# Editing a nanobody against a bacterial YcfA-like protein

The target was a bacterial YcfA-like protein, and the binder was a nanobody of 126 residues. Every structure and every effect on binding described here was computed rather than measured.

Target sequence: MWYYNFVTKRQKRLEKVRNNPKNVRFEELDQLLLEFGFKRRQPRSGSSHFIYIRGQLRLTIPMNRPHLREVYVKSVVKLLDEIENE

Starting nanobody: QVQLQESGGGLVMTGGSLRLSCAVSGRTFGLQDMAWFRQAPGKEREFVSGMLLVVETAYSADSVKDRFTISRDKTKNTVYLQMNSLKPEDTAVYYCAAALTWNLDDDIKPEDFDYWGQGTQVTVSS

Predicted structure:
Amino acid sequence: MWYYNFVTKRQKRLEKVRNNPKNVRFEELDQLLLEFGFKRRQPRSGSSHFIYIRGQLRLTIPMNRPHLREVYVKSVVKLLDEIENE
Amino acid sequence: QVQLQESGGGLVMTGGSLRLSCAVSGRTFGLQDMAWFRQAPGKEREFVSGMLLVVETAYSADSVKDRFTISRDKTKNTVYLQMNSLKPEDTAVYYCAAALTWNLDDDIKPEDFDYWGQGTQVTVSS
Repeated sequence: MWYYNFVTKRQKRLEKVRNNPKNVRFEELDQLLLEFGFKRRQPRSGSSHFIYIRGQLRLTIPMNRPHLREVYVKSVVKLLDEIENE
Repeated sequence: QVQLQESGGGLVMTGGSLRLSCAVSGRTFGLQDMAWFRQAPGKEREFVSGMLLVVETAYSADSVKDRFTISRDKTKNTVYLQMNSLKPEDTAVYYCAAALTWNLDDDIKPEDFDYWGQGTQVTVSS
């Protein structure tokens, strides 16, 4: 049984975010979204937000904020759980 | 392309309840977020309550979180705002708004929303 389903880099990052949603840094969420297949776009000049796109899903994250609201982080975790169960 | 139409506003006594409705029509594909805002005379439009549509997660301003509840009926493409224990300071025009992008920001601003309804007046009298 060599399926490494319980301990993956992506899964470890997801669990870290799930377990501490109040202190999620931009870099952690950015890396997690990229690992789940989102494509990052920086808008044209004047924007302080990155855009993340995966199929029909579209979300933005401000680059200059230290952390995100807990409810948003929990909602992203819920979304990523749905992606894993596809 | 997306049309939002609010209803359910009116005059109500302090302590009363109202339920606002926002009917969504047109090309609704890709909507990520819906919210209620309100604007009292002489004030800026302020966030009230919203829902992240994909995961159906509700979020509300602290000032109303224990009195107002946002909900959704997917079969009718309608979002509701149940307003209980109404106070005179809740008097405002209430707007429904929708967004194509899920904005992960601590500040929920009108600029984050792409489509707006015409508004419905809520008046809470003493």

Residues are numbered sequentially along each chain, not by an antibody convention.

The starting design laid its CDR3 loop along a target strand, where binder W102 and L104 formed backbone hydrogen bonds, and binder D105 and D107 made salt bridges with R65 in a target loop. CDR2 met target L57 and the helix bearing K78 and L79, while CDR1 touched target Q56. This design was the first lead, and each mutant was built from the current lead and compared with it.

## 1. V55->F

Binder V55, in CDR2, rested against the target's helical K78 and L79, and its backbone hydrogen-bonded to K78. The predicted verdict on V55->F was sharply reduced binding. The mutant could not be placed reliably on the target, perhaps because the ring was too bulky for a spot so close to the helix.

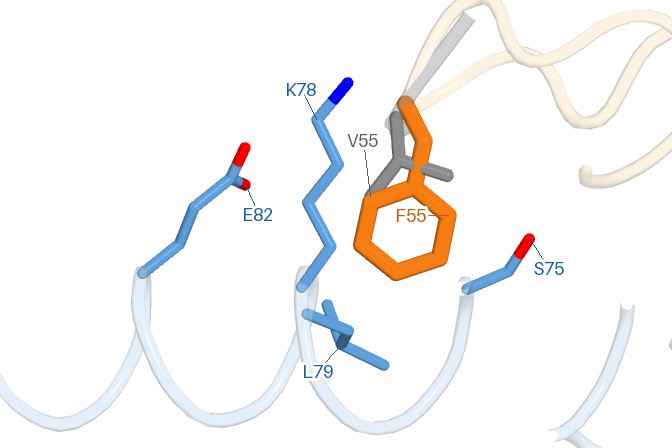
V55->F laid onto the earlier pose near target S75, K78, L79 and E82, with the old side chain gray, the new one orange and target residues blue. In every panel, a dashed line is a polar contact in that particular model; the text goes by what most predictions agree on, which may be fewer bonds.

## 2. W102->F

Binder W102, in CDR3, paired its backbone with target R58 and T60 and contacted target L59, S75, V76 and L79. For W102->F, the computed verdict was unfavorable. No trustworthy pose emerged. A smaller ring may have failed to fill the space between strand and helix.

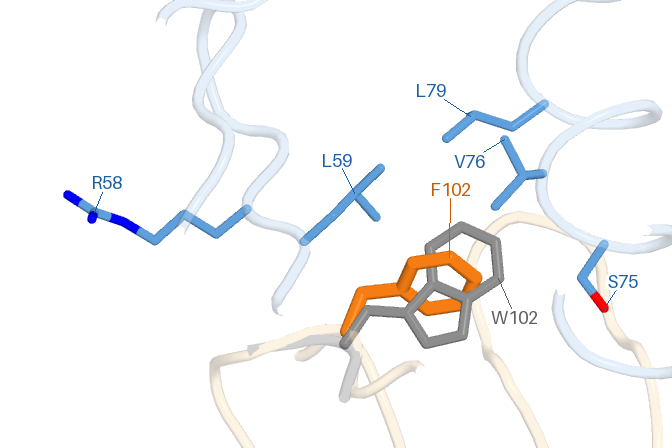
W102->F with target R58, L59, S75, V76 and L79.

## 3. V54->R

Binder V54, in CDR2, leaned on target L57. V54->R gave a better predicted binder and became the current lead. The arginine lay against target L79 and formed a salt bridge with target E82, although binder D107 lost its bridge to target R65. A long side chain with a positive tip probably suited a hydrophobic patch bordered by acid.

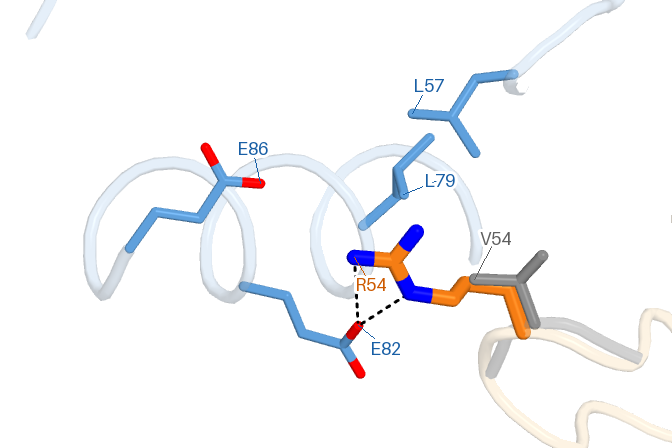
V54->R with target L57, L79, E82 and E86.

## 4. Q32->I

Binder Q32, in CDR1, hydrogen-bonded to the backbone of target Q56 and touched target L57. With Q32->I, the binder was expected to grip more loosely than the current lead. Isoleucine, which has no polar group to offer that backbone, only grazed target L59. Other contacts also fell away, including the salt bridge from binder D105 to target R65, so the missing hydrogen bond may have steadied the wider interface.

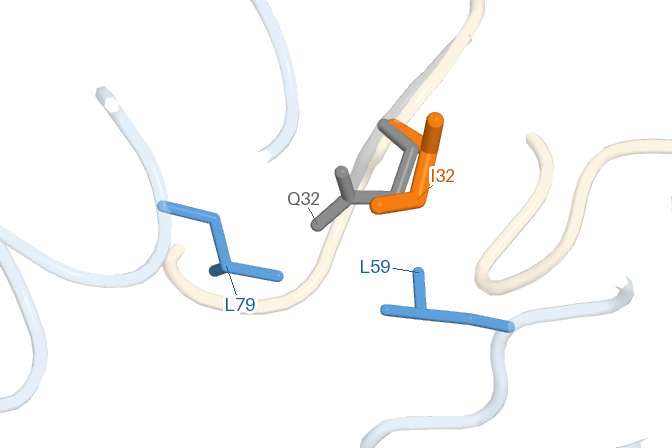
Q32->I with target L59 and L79, the old binder laid onto the new pose.

## 5. G30->E and W102->V

Binder G30, in CDR1, brushed target Q56, while W102 held the target strand through its backbone and touched target L59 and L79. Modelled engagement by this double mutant waned. E30 found no lasting partner, and V102 kept the backbone bonds and target L59 but lost L79. That fitted a need for a large side chain at 102, though the two edits could not be separated.

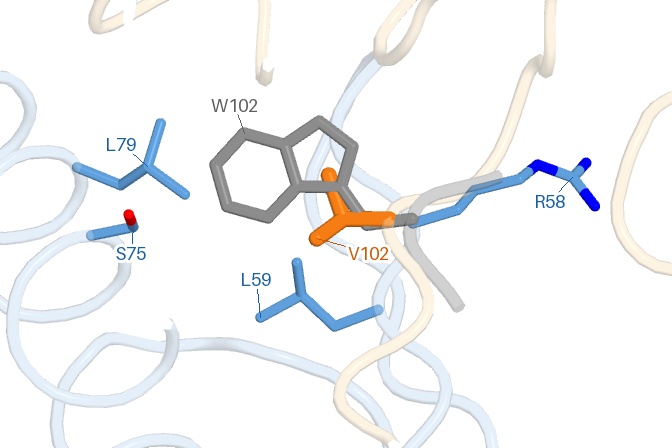
W102->V with target R58, L59, S75 and L79.

## 6. I108->L

Binder I108, in CDR3, made only glancing contact with target Y72. I108->L was predicted to leave binding neither tighter nor looser, and the lead was retained. The leucine had no consistent target contact, while the backbone of binder D106 gained a hydrogen bond to target Y72. Position 108 seemed too peripheral for so mild a swap to matter.

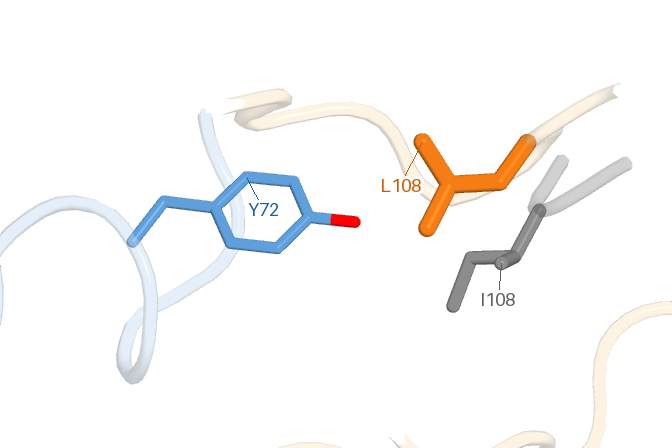
I108->L beside target Y72.

## 7. R54->S

Binder R54 lay against target L79 and paired its charge with target E82. The computed verdict on R54->S was reduced binding. Serine merely skimmed target L57, L79 and E82. Like the original valine, it lacked arginine's reach and charge, which likely explained why both fared less well.

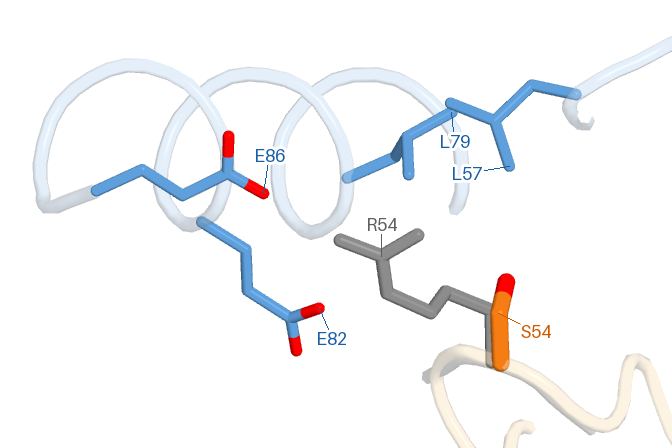
R54->S with target L57, L79, E82 and E86.

## 8. L52->F

Binder L52, in CDR2, scarcely reached target S75. The prediction for L52->F was strongly favorable, and this mutant became the current lead. The ring settled against target L79. Binder Q32 also gained a hydrogen bond to the backbone of target R58, and binder V55 reached target E82. The larger hydrophobic side chain probably filled a gap beside the helix and seated the neighboring loops better.

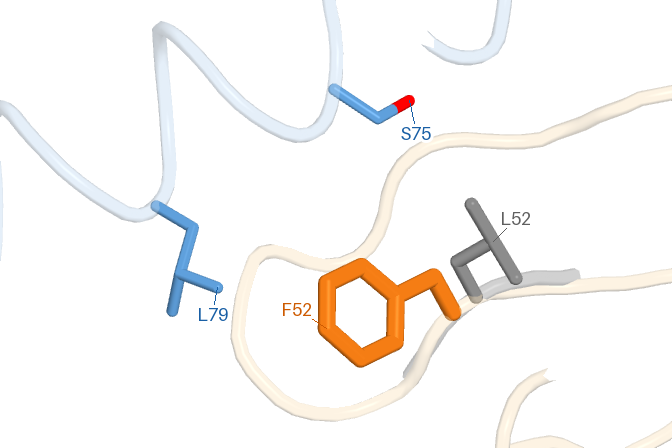
L52->F with target S75 and L79.

## 9. T57->Y

Binder T57, in CDR2, touched and hydrogen-bonded to target S75. T57->Y gave a worse predicted binder. Tyrosine spread across target V71, K74 and S75 but gave up the hydrogen bond. Broader contact apparently did not make up for a small, well-placed hydroxyl.

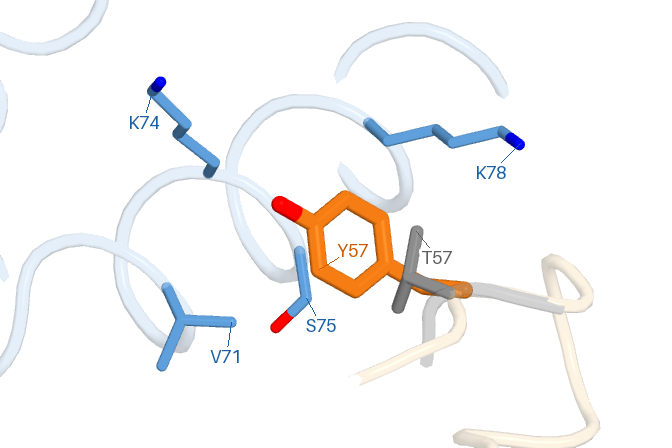
T57->Y with target V71, K74, S75 and K78.

## 10. D106->Q

Binder D106, in CDR3, formed a salt bridge with target R65 and rested on target R69. With D106->Q, the expected grip was about as tight as before, so the lead stayed. Glutamine kept the R69 contact and lost the bridge. That charge pair may have contributed little, as is common on water-exposed loops.

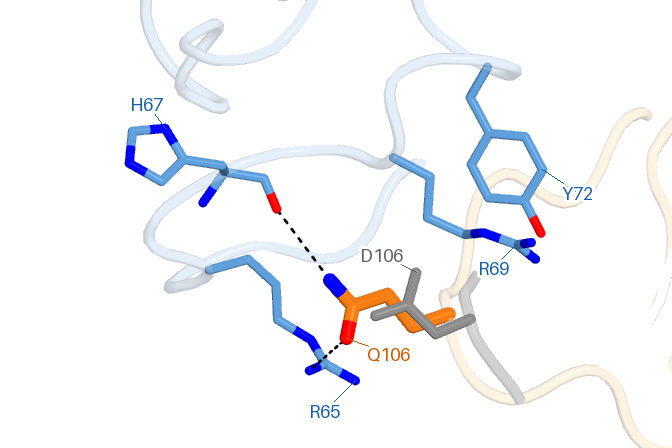
D106->Q with target R65, H67, R69 and Y72.

## 11. F29->Y

Binder F29, in CDR1, sat against target Q56. Computed engagement by the F29->Y mutant was essentially unchanged, and the edit was not kept. Tyrosine made the same contact, and its added hydroxyl appeared to find no partner on the target.

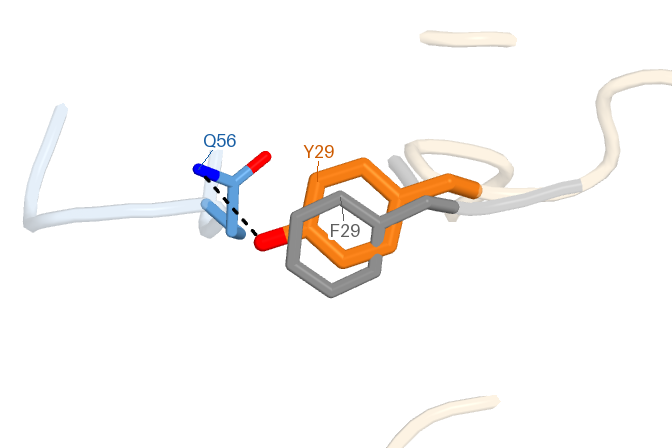
F29->Y beside target Q56.

## 12. V55->N

Binder V55 now touched target K78, L79 and E82, with its backbone still bonded to K78. V55->N was predicted to make a looser binder. Asparagine added hydrogen bonds to target S75 but let go of L79 and E82. Taken with the phenylalanine mutant, this suggested that the position needed a side chain both compact and hydrophobic.

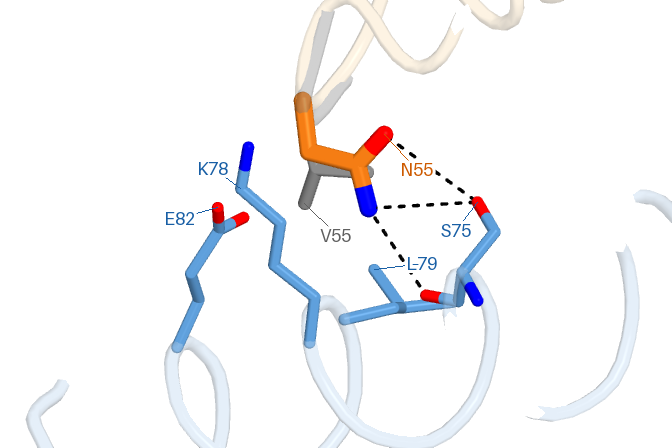
V55->N with target S75, K78, L79 and E82.

## 13. D105->Y and D106->F

Both CDR3 aspartates formed salt bridges with target R65. Binder D105 also hydrogen-bonded to target H49 and, through its backbone, to target Y72, while D106 touched target R69. The modelled verdict on the pair was improved binding, and both edits entered the current lead.

Y105 kept those hydrogen bonds and lay across target H49, T60 and P62, while F106 rested against target R65 and R69. Binder T101 traded some packing for hydrogen bonds to target R58 and T60. Aromatic rings can cover strand surfaces and lie against arginines, which plausibly outweighed the lost bridges, but neither edit could be credited alone.

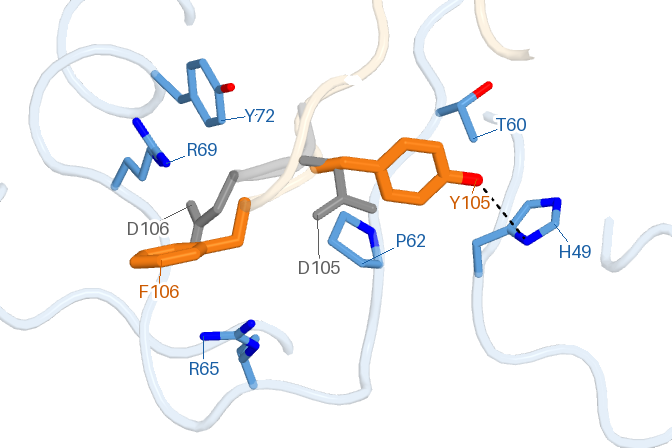
D105->Y and D106->F with target H49, T60, P62, R65, R69 and Y72.

## 14. L104->F

Binder L104, in CDR3, paired its backbone with target T60 and nestled against target I61 and Y72. For L104->F, the predicted verdict was neutral, and leucine stayed. The ring additionally reached target L29, L59 and V76, but binder Q32 slipped off target L57 and binder Y105 lost its packing against target H49. The gains and losses may have cancelled.

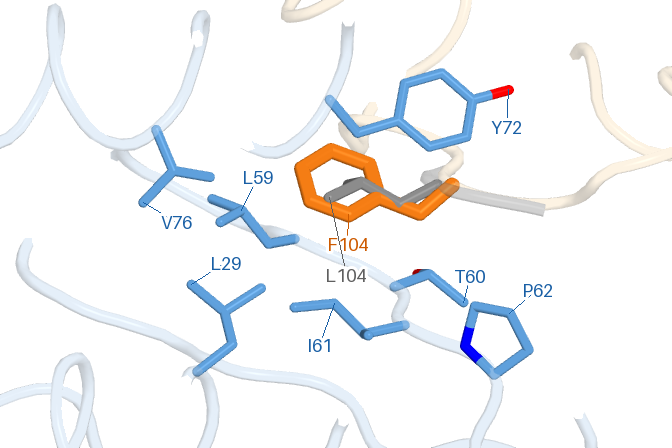
L104->F with target L29, L59, T60, I61, P62, Y72 and V76.

## 15. L100->Y and L104->F

Binder L100, in CDR3, just grazed target R58, and L104 sat against target I61 and Y72. The two edits together gave no appreciable change in predicted binding, and neither was kept. Y100 remained marginal. F104 again reached further, while binder W102 lost target V76 and binder Y105 lost its packing against target H49, suggesting a similar trade.

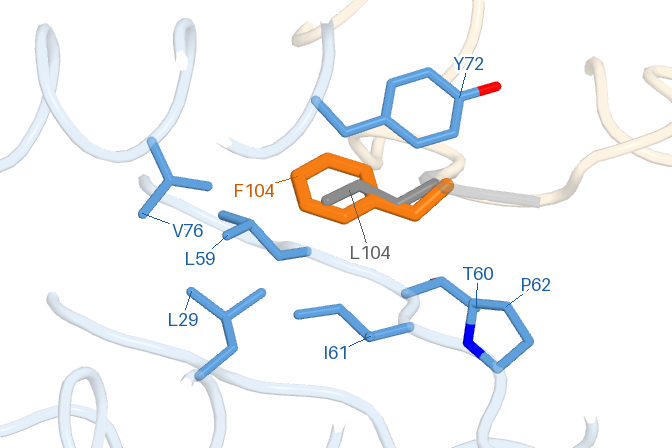
L104->F in the double mutant, with target L29, L59, T60, I61, P62, Y72 and V76.

## 16. Q32->F and Y59->M

Binder Q32 hydrogen-bonded to the backbone of target Q56 and R58, while binder Y59, in CDR2, rested on target V71 and Y72. With Q32->F and Y59->M, the binder was expected to grip far more loosely. Its placement was too uncertain to read contacts from. Losing glutamine's polar group could have contributed, as with isoleucine, but so could losing the tyrosine ring.

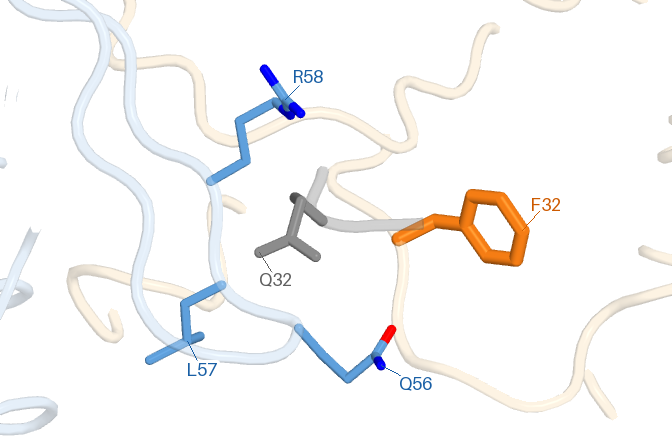
Q32->F laid onto the earlier pose near target Q56, L57 and R58.

## 17. Y105->H

Binder Y105 hydrogen-bonded to target H49 and covered target H49, T60 and P62. Modelled engagement by the Y105->H mutant weakened. Histidine kept only the backbone bond to target Y72, and binder T101 lost its bonds to the target's backbone. The smaller ring probably could not span the same surface.

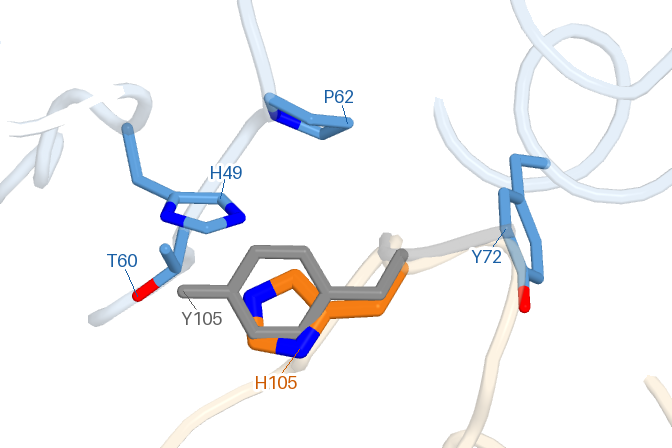
Y105->H with target H49, T60, P62 and Y72.

## The best design

The best design was mutant 13, carrying L52->F, V54->R, D105->Y and D106->F. It was predicted to bind far better than the starting nanobody, with a confidently modelled interface.

Final nanobody: QVQLQESGGGLVMTGGSLRLSCAVSGRTFGLQDMAWFRQAPGKEREFVSGMFLRVETAYSADSVKDRFTISRDKTKNTVYLQMNSLKPEDTAVYYCAAALTWNLYFDIKPEDFDYWGQGTQVTVSS

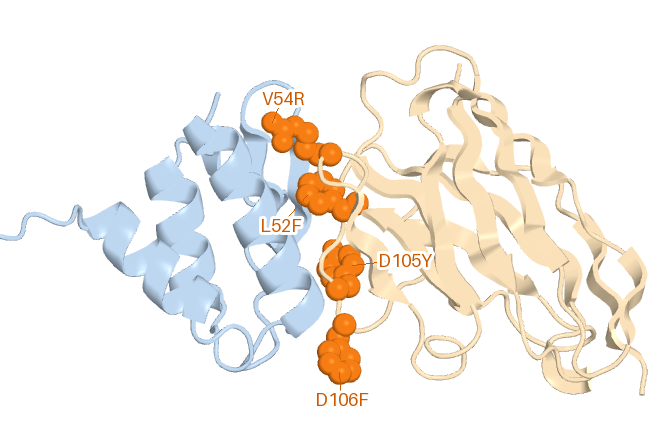
The final complex, with the target pale blue, the binder pale orange and side chains that differ from the start as orange spheres.

## What this target wants

The predictions favored a CDR3 paired with the target strand at R58 and T60 through binder T101, W102 and L104. Tryptophan suited position 102, between strand and helix, and leucine sufficed at 104. Aromatic residues at 105 and 106 were favored as a pair, with tyrosine covering target H49, T60 and P62 and phenylalanine meeting target R65 and R69.

Along the target helix, the models preferred phenylalanine at binder 52 and compact valine at 55, both against target L79. They also favored arginine at 54, which in the final design bridged to target E82 and E86, and threonine at 57, bonded to target S75. In CDR1, glutamine at 32 supplied hydrogen bonds to the target's backbone.

The predictions argued against shrinking binder residues 54, 102 or 105, putting a ring at 55 or 57, making 55 polar, or making 32 hydrophobic. Extra contacts alone did not guarantee better predicted binding, and salt bridges to target R65 appeared dispensable.